Researcher: The target is the DUF2268 domain-containing protein from Megamonas hypermegale.

Target sequence: MKIFRLKLALNIELINLSIKYNTNLPKLVLGKKEGPYIGHYDYLNHVILLDPNKLHGQKEFFNALHHEFRHHWQWTHRHKDYMWWMDHYDELYKELYWFAPIEIDARLFASNKESYNGEVFDILPIEKVEQAYQQGFLMDACKSLADVLAQNY

Starting minibinder: DYKQQLKRNKLIVKVLKGEKSDDPEMKKALKKAEDAVKKMEKAGKKNYKEPDKDFQVPIDKILSAADKADQ

Here is the predicted structure of the unmutated complex.
């Protein structure tokens, strides 16, 4: 794959996304990522890291870019929702990662682009997340959210 | 609009500078992008015309130059 051209194309897309969705431009880094994940959003430094050894072809790179950009958007425009999950990440993600609302949101954004409007944070707002967590039903709430969205996407 | 397009052009220049390429075609692309920003700043919002090539960073030429640099 032509990595230099690809990196520039990804940066141009990232610029377009940052303007369209009114965020600061996060930094794009192509490099090795430890662990099982193909990409990472570092919210402390606003860096999107994509692993070119785990991504194959332009479609996968752009999908991963959109996914990680959505976390930057969440940090920017849904800060309380995003930070709640980051603060509970080590406790919850082994069991809940696929069903975590911020990950469902990022997958829907990447797969549905302009047709998806961020309904995740309306259906399961942070207050309901906190309530479900306190009452021991957070997994059920997250799976119910996923079921509702699967009917529409 | 003028503010969004100026911001986009400046961000493209920033990205191209960050690549620090020695490739002559990439250096030419950076200079063209910088010139587009300068022309846009000199024109201001009053004289800005959105489809004018003088105010456009040539993305297709930048990607073509990067494509050649990969080879």
């Amino acid at each position: 794959m032509k990595i230099f051209r690809l990196k520039l194309a990804l940066n141009i897309e990232l610029i377009n996304l940052s303007i369209k969705y009114n965020t600061n431009l996060p930094k794009l880094v192509l490099g090795k990522k430890e662990g099982p994940y193909i990409g990472h959003y570092d919210y402390l430094n606003h860096v999107i890291l994509l692993d070119p050894n785990k991504l194959h072809g332009q479609k996968e790179f752009f999908n991963a870019l959109h996914h990680e950009f959505r976390h930057h958007w969440q940090w920017t425009h849904r800060h309380k929702d995003y930070m709640w999950w980051m603060d509970h990440y080590d406790e919850l993600y082994k069991e809940l990662y696929w069903f975590a609302p911020i990950e469902i949101d990022a997958r829907l954004f990447a797969s549905n682009k302009e047709s998806y409007n961020g309904e995740v944070f309306d259906i399961l707002p942070i207050e309901k997340v906190e309530q479900a967590y306190q009452q021991g039903f957070l997994m059920d709430a997250c799976k119910s959210l996923a079921d509702v969205l699967a009917q529409n996407y | 609009d003028y503010k969004q397009q100026l911001k986009r052009n400046k961000l493209i220049v920033k990205v191209l500078k960050g690549e620090k390429s020695d490739d002559p075609e990439m250096k030419k692309a950076l200079k063209k992008a910088e010139d587009a920003v300068k022309k846009m700043e000199k024109a201001g919002k009053k004289n800005y015309k959105e489809p004018d090539k003088d105010f456009q960073v040539p993305i297709d030429k930048i990607l073509s130059a990067a494509d050649k640099a990969d080879q």

Modeller: All structures and binding effects here are predictions; none is measured.

Researcher: What do the binder substitutions V15Y and P51T do?

Modeller: This candidate is predicted to bind better, and both carry forward. In helix 1, valine touches the target's N11; tyrosine also hydrogen-bonds to it and reaches L8. Loop position 51 has no steady target contact either way, but neither substitution can take the credit alone.

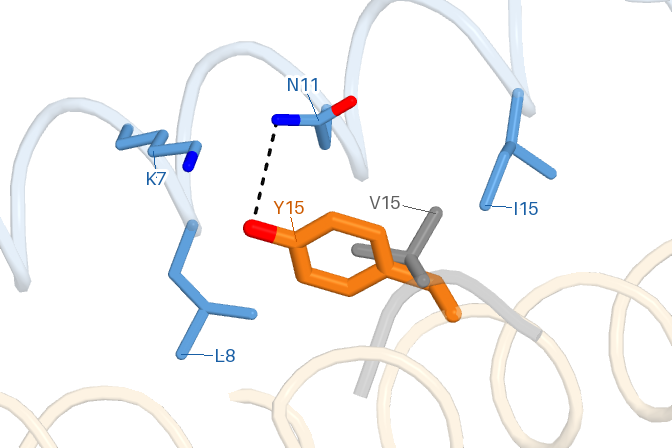
V15Y beside target L8 and N11, with the old side chain gray, the new one orange and target residues blue. Throughout, dashed lines are the polar contacts of just the one model drawn; the text goes by what most predictions agree on, which may be fewer bonds.

Researcher: Next, Q4W, Y15H and I59M?

Modeller: The modelled interaction gets weaker. Histidine still touches target N11 but loses the hydrogen bond and the L8 contact, which may contribute. Position 4 in helix 1 stays against target I19, and position 59 in helix 3 against target I12.

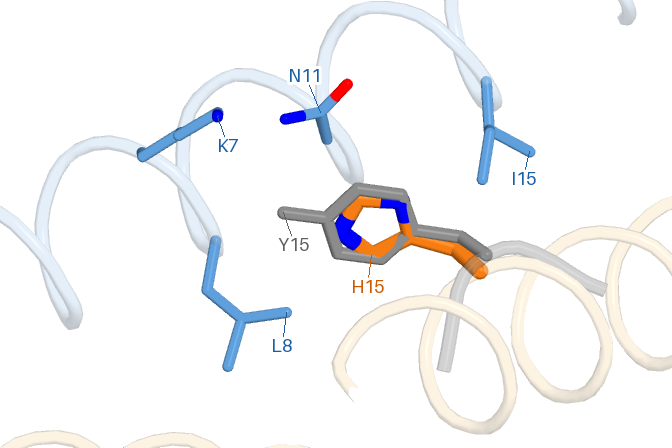
Y15H near target L8 and N11.

Researcher: What about D67Y, in helix 3?

Modeller: It is predicted to bind worse. Aspartate forms a salt bridge with target K2 and lies against R5. Neutral tyrosine gives up both and meets target Q58 instead, suggesting that this basic patch prefers an acidic partner.

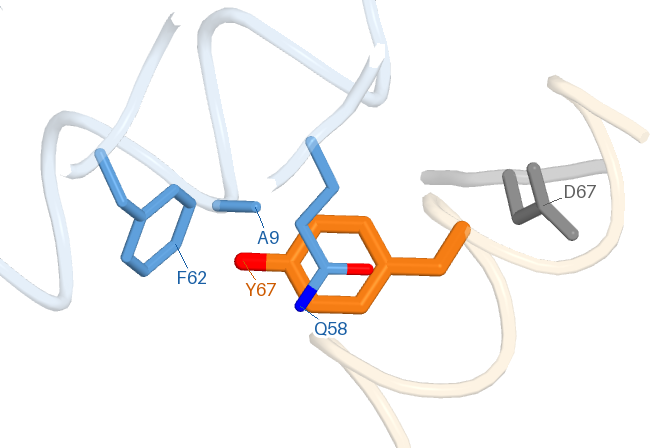
D67Y with target Q58 and F62, the old binder laid onto the new pose.

Researcher: And A69E with Q71K, at the binder's C-terminal end?

Modeller: Predicted binding weakens. The original residues only graze target F4 and K2, respectively, and neither replacement finds a steady partner. Binder E19 and A66 also lose F4, so the cost may be indirect.

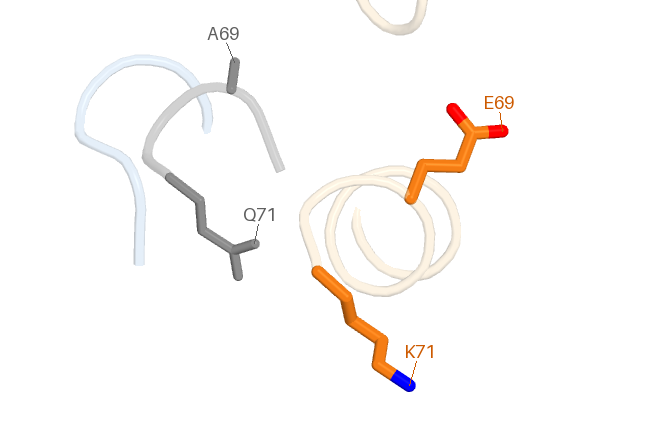
A69E and Q71K, the old binder laid onto the new pose, with no target residue close enough to draw.

Researcher: How do R8D, D67K and Q71R fare?

Modeller: The modelled interaction gets much weaker, and the pose shifts. In helix 1, aspartate touches target I15 but loses arginine's hydrogen bond to N16. Lysine at 67 leaves target K2 and R5 for Q58 and F62, plausibly through charge repulsion. Binder R71 has no steady contact.

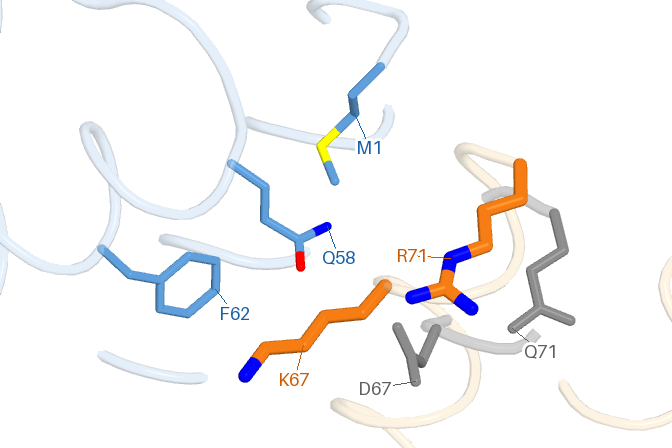
D67K and Q71R with target M1, Q58 and F62, the old binder laid onto the new pose.

Researcher: What happens with L11V and D70K?

Modeller: This candidate is predicted to bind far worse, with no reliable placement on the target. Before the change, L11 in helix 1 touches target I15, while D70 in helix 3 hydrogen-bonds to the backbone of target F4 and R5. Lysine cannot accept such bonds, though the shortened side chain at 11 could also matter.

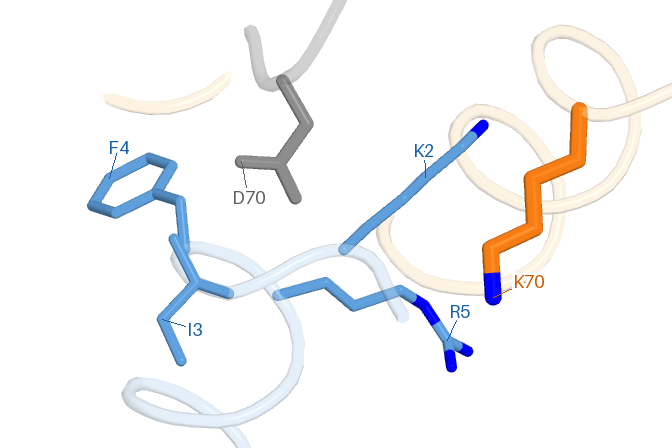
D70K near target K2, I3, F4 and R5, the variant laid onto the earlier pose.

Researcher: Suppose we take R8A, I59T and L63A.

Modeller: Predicted binding is much weaker, in a shifted pose. Leucine 63 in helix 3 spans target R5, L8 and A9, whereas alanine just brushes A9. Position 8 trades its hydrogen bond to target N16 for contact with I19, and the more polar threonine remains against target I12.

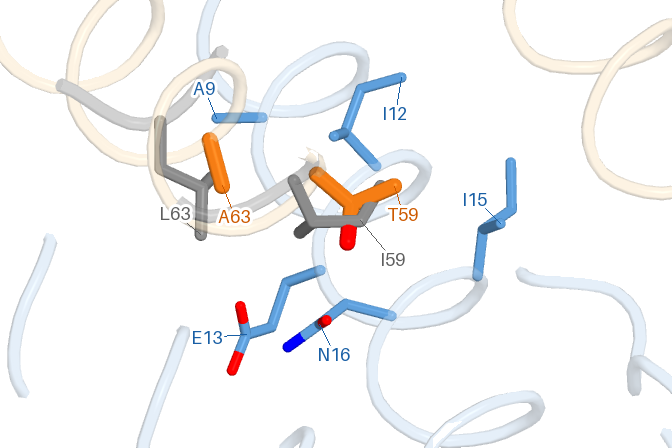
L63A and I59T near target A9 and I12, the old binder laid onto the new pose.

Researcher: And Q4K, K61L and D70E?

Modeller: The modelled interaction gets stronger, so all three join the best design so far. The longer glutamate keeps the negative charge and hydrogen-bonds to the backbone of target I3 and F4, rather than F4 and R5. That suits the start of a helix, where backbone NH groups lack partners. Position 4 still touches target I19, and 61 in helix 3 has no steady contact before or after. The individual contributions are unresolved.

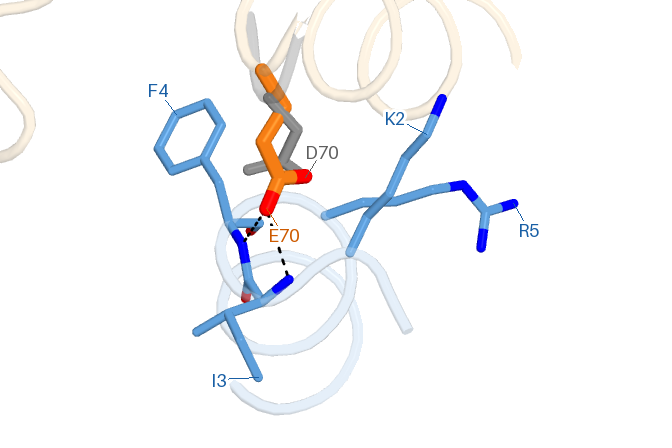
D70E beside target K2, I3, F4 and R5.

Researcher: What follows from M26Q, L63I and D67R?

Modeller: The candidate is predicted to bind far worse, and the binder moves. Position 26 in helix 2 swaps target F4 for L8. Isoleucine, branching closer to the backbone, keeps only A9 of leucine's target partners. Arginine removes the salt bridge that D67 now makes with target R5.

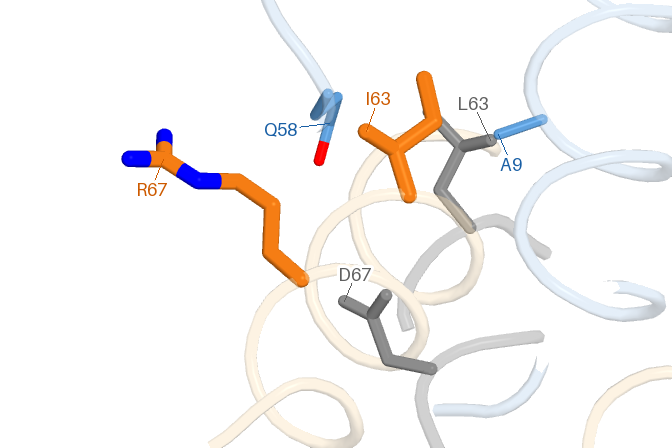
L63I and D67R with target A9 and Q58, the old binder laid onto the new pose.

Researcher: How about K4H, Y15F and L16Y, all in helix 1?

Modeller: The modelled interaction weakens. Without the hydroxyl, phenylalanine touches target L8 and N11 but makes no hydrogen bond. Histidine retains target I19, and Y16 meets L8 more fully than leucine does. Binder D67 also loses its salt bridge, so the cause is uncertain.

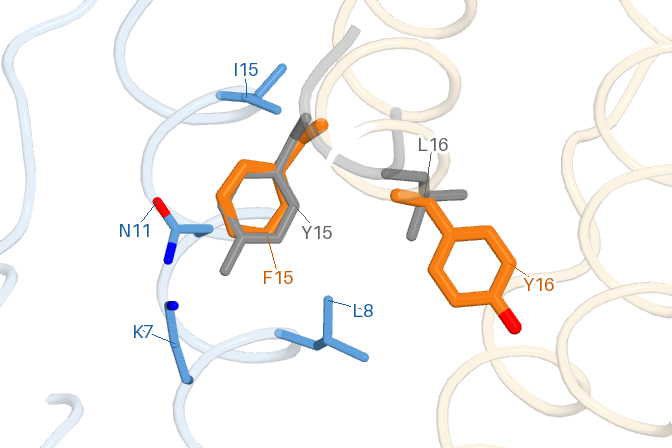
Y15F and L16Y near target L8 and N11.

Researcher: What does L63A do by itself?

Modeller: It is predicted to bind far worse. Alanine holds none of leucine's contacts with target R5, L8 and A9, and the pose shifts. Leucine's nonpolar bulk appears to seat the binder against this helix.

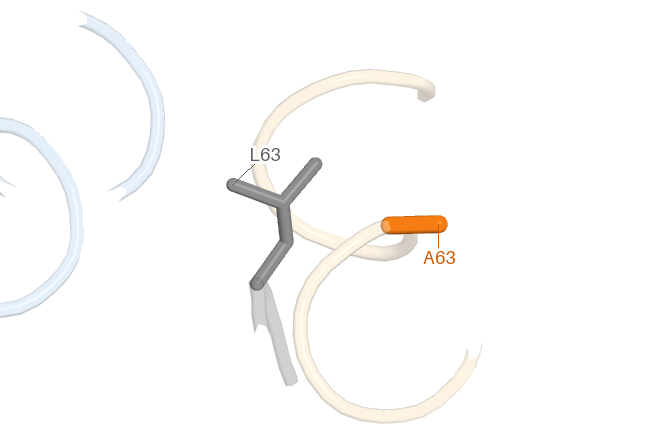
L63A, the old binder laid onto the new pose, with no target residue close enough to draw.

Researcher: And L16F, A66R and D67K?

Modeller: Predicted binding drops sharply, with a displaced pose. Alanine 66 in helix 3 fits against target F4 and R5; the much larger arginine instead forms a salt bridge with E13. Lysine 67 loses target R5. Phenylalanine's fuller contact with target L8 evidently does not compensate.

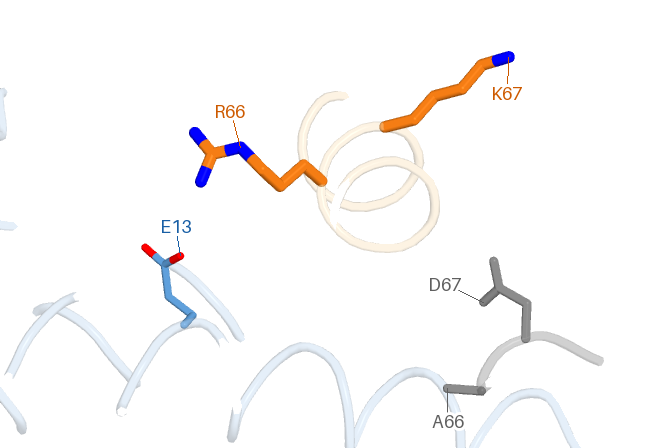
A66R and D67K with target E13, the old binder laid onto the new pose.

Researcher: What about Y15V, restoring the starting residue?

Modeller: The modelled interaction gets stronger, and valine carries forward. It gives up the hydrogen bond and target L8, but touches N11 and I15. Binder L11 gains target L25, and binder E19 gains a salt bridge with target K7. A compact side chain may let its neighbours settle better. The earlier gain therefore may have come from P51T, or depended on the surrounding sequence.

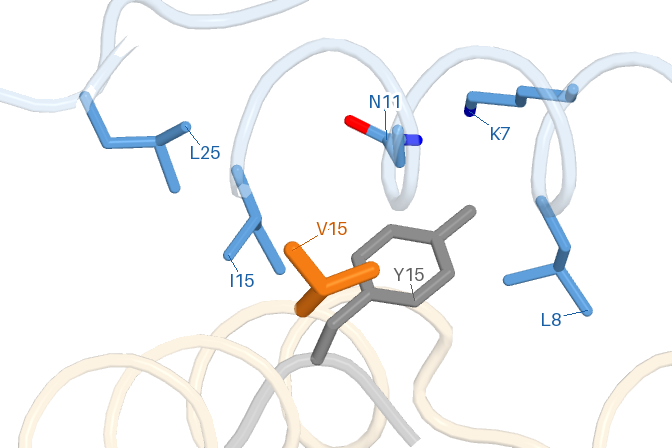
Y15V among target K7, L8, N11, I15 and L25.

Researcher: Next, I12V, E19K and E70H?

Modeller: This candidate is predicted to bind much worse. In helix 1, lysine 19 replaces the salt bridge to target K7 with a like-charge encounter. Histidine 70 touches target M1 and F4 but loses glutamate's backbone hydrogen bonds, which by now include R5. Binder position 12 only skims target I12 and I15 either way.

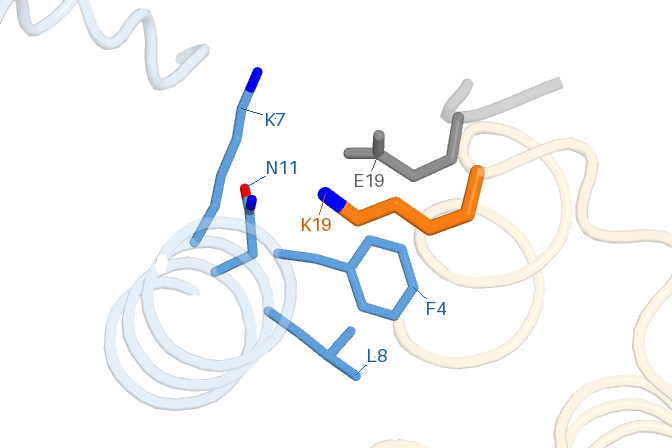
E19K near target F4, K7 and L8.

Researcher: How does D67W fare?

Modeller: The modelled interaction is weaker. Tryptophan lies against target K2 and R5 but cannot form aspartate's salt bridge. As with tyrosine, aromatic surface seems a poor substitute for charge.

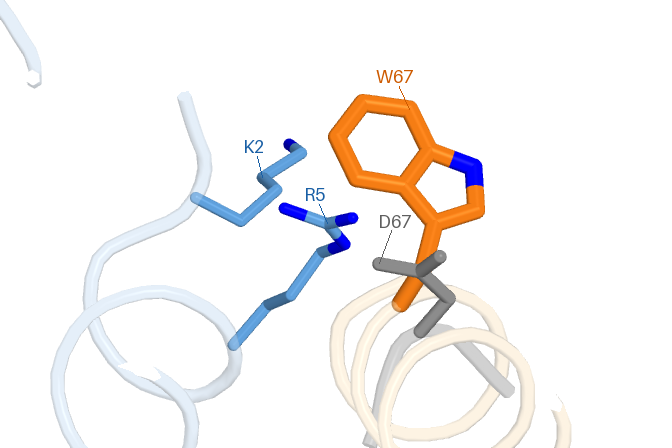
D67W beside target K2 and R5.

Researcher: And E19F with E70W?

Modeller: The pair is predicted to bind worse. Phenylalanine touches target F4, K7 and L8 without the salt bridge. Tryptophan meets target M1 and F4 without the backbone hydrogen bonds. Either lost polar interaction could be responsible.

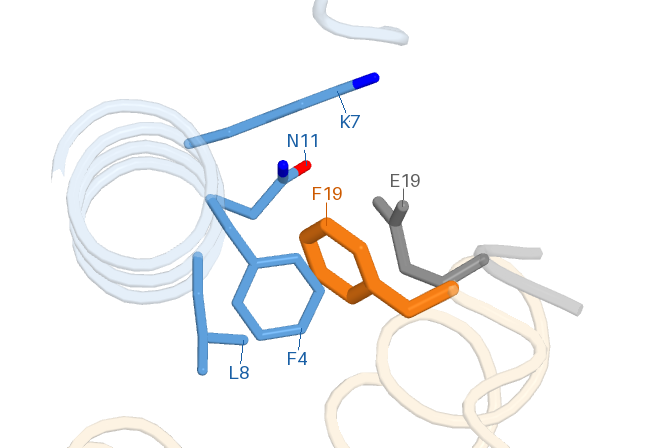
E19F near target F4, K7 and L8.

Researcher: What do K4R, M26L and E70Y give?

Modeller: A much weaker modelled interaction. Arginine keeps target I19, but leucine holds only F4, where methionine now reaches both F4 and L8. Tyrosine also retains only F4, losing K2 and the backbone bonds, which fits a preference for an acid at 70.

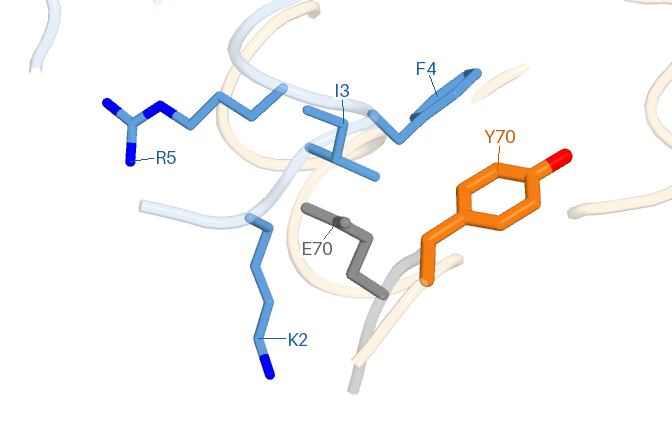
E70Y beside target K2, I3, F4 and R5.

Researcher: And I12Y with I59F?

Modeller: Predicted binding gets far worse. Tyrosine makes fuller contact with target I12 and I15, and phenylalanine stays against target I12. Binder K7 gains a hydrogen bond to target T23's backbone, while binder E19 loses its salt bridge. The rings may crowd the interface, but the contacts don't clearly explain so large a loss.

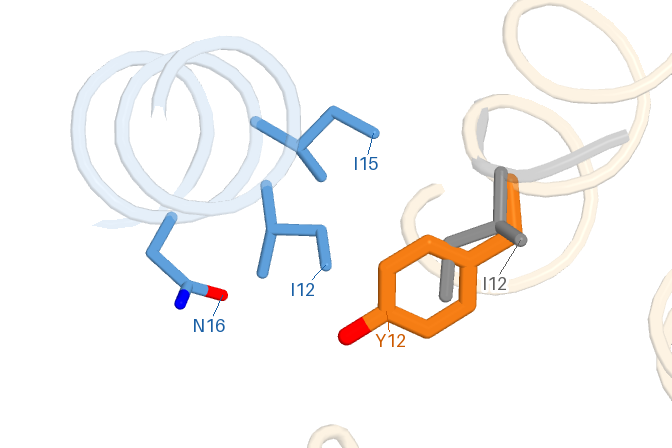
I12Y near target I12, I15 and N16.

Researcher: Which design comes out best overall?

Modeller: The one from the Y15V candidate, which differs from the start by Q4K, P51T, K61L and D70E. It is predicted to bind far better than the start, with a confidently modelled interface.

Final sequence: DYKKQLKRNKLIVKVLKGEKSDDPEMKKALKKAEDAVKKMEKAGKKNYKETDKDFQVPIDLILSAADKAEQ

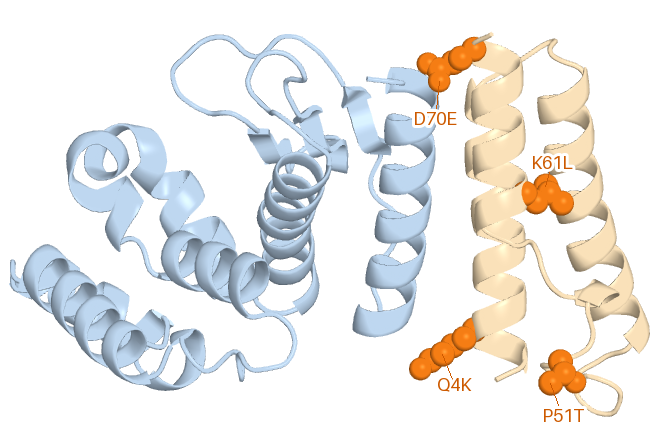
The final complex, target pale blue and binder pale orange, with side chains that differ from the start as orange spheres.

Researcher: So what does this target want from a binder?

Modeller: The predictions favor nonpolar cover along its N-terminal helix, flanked by acids. Single substitutions support leucine at binder 63, compact valine over tyrosine at 15, and aspartate at 67, facing target R5.

Evidence from combined substitutions is less direct. It favors glutamate at binder 70 for the helix's exposed backbone, glutamate at 19 for target K7, and arginine at 8 for target N16. Binder M26 and small A66 cover target F4, I59 and I62 cover target I12, L11 meets target I15, and K4 and K7 lie along target I19.

The predictions argue against shrinking binder 63, placing positive or aromatic side chains at 19, 67 or 70, and putting rings at 12 and 59 together.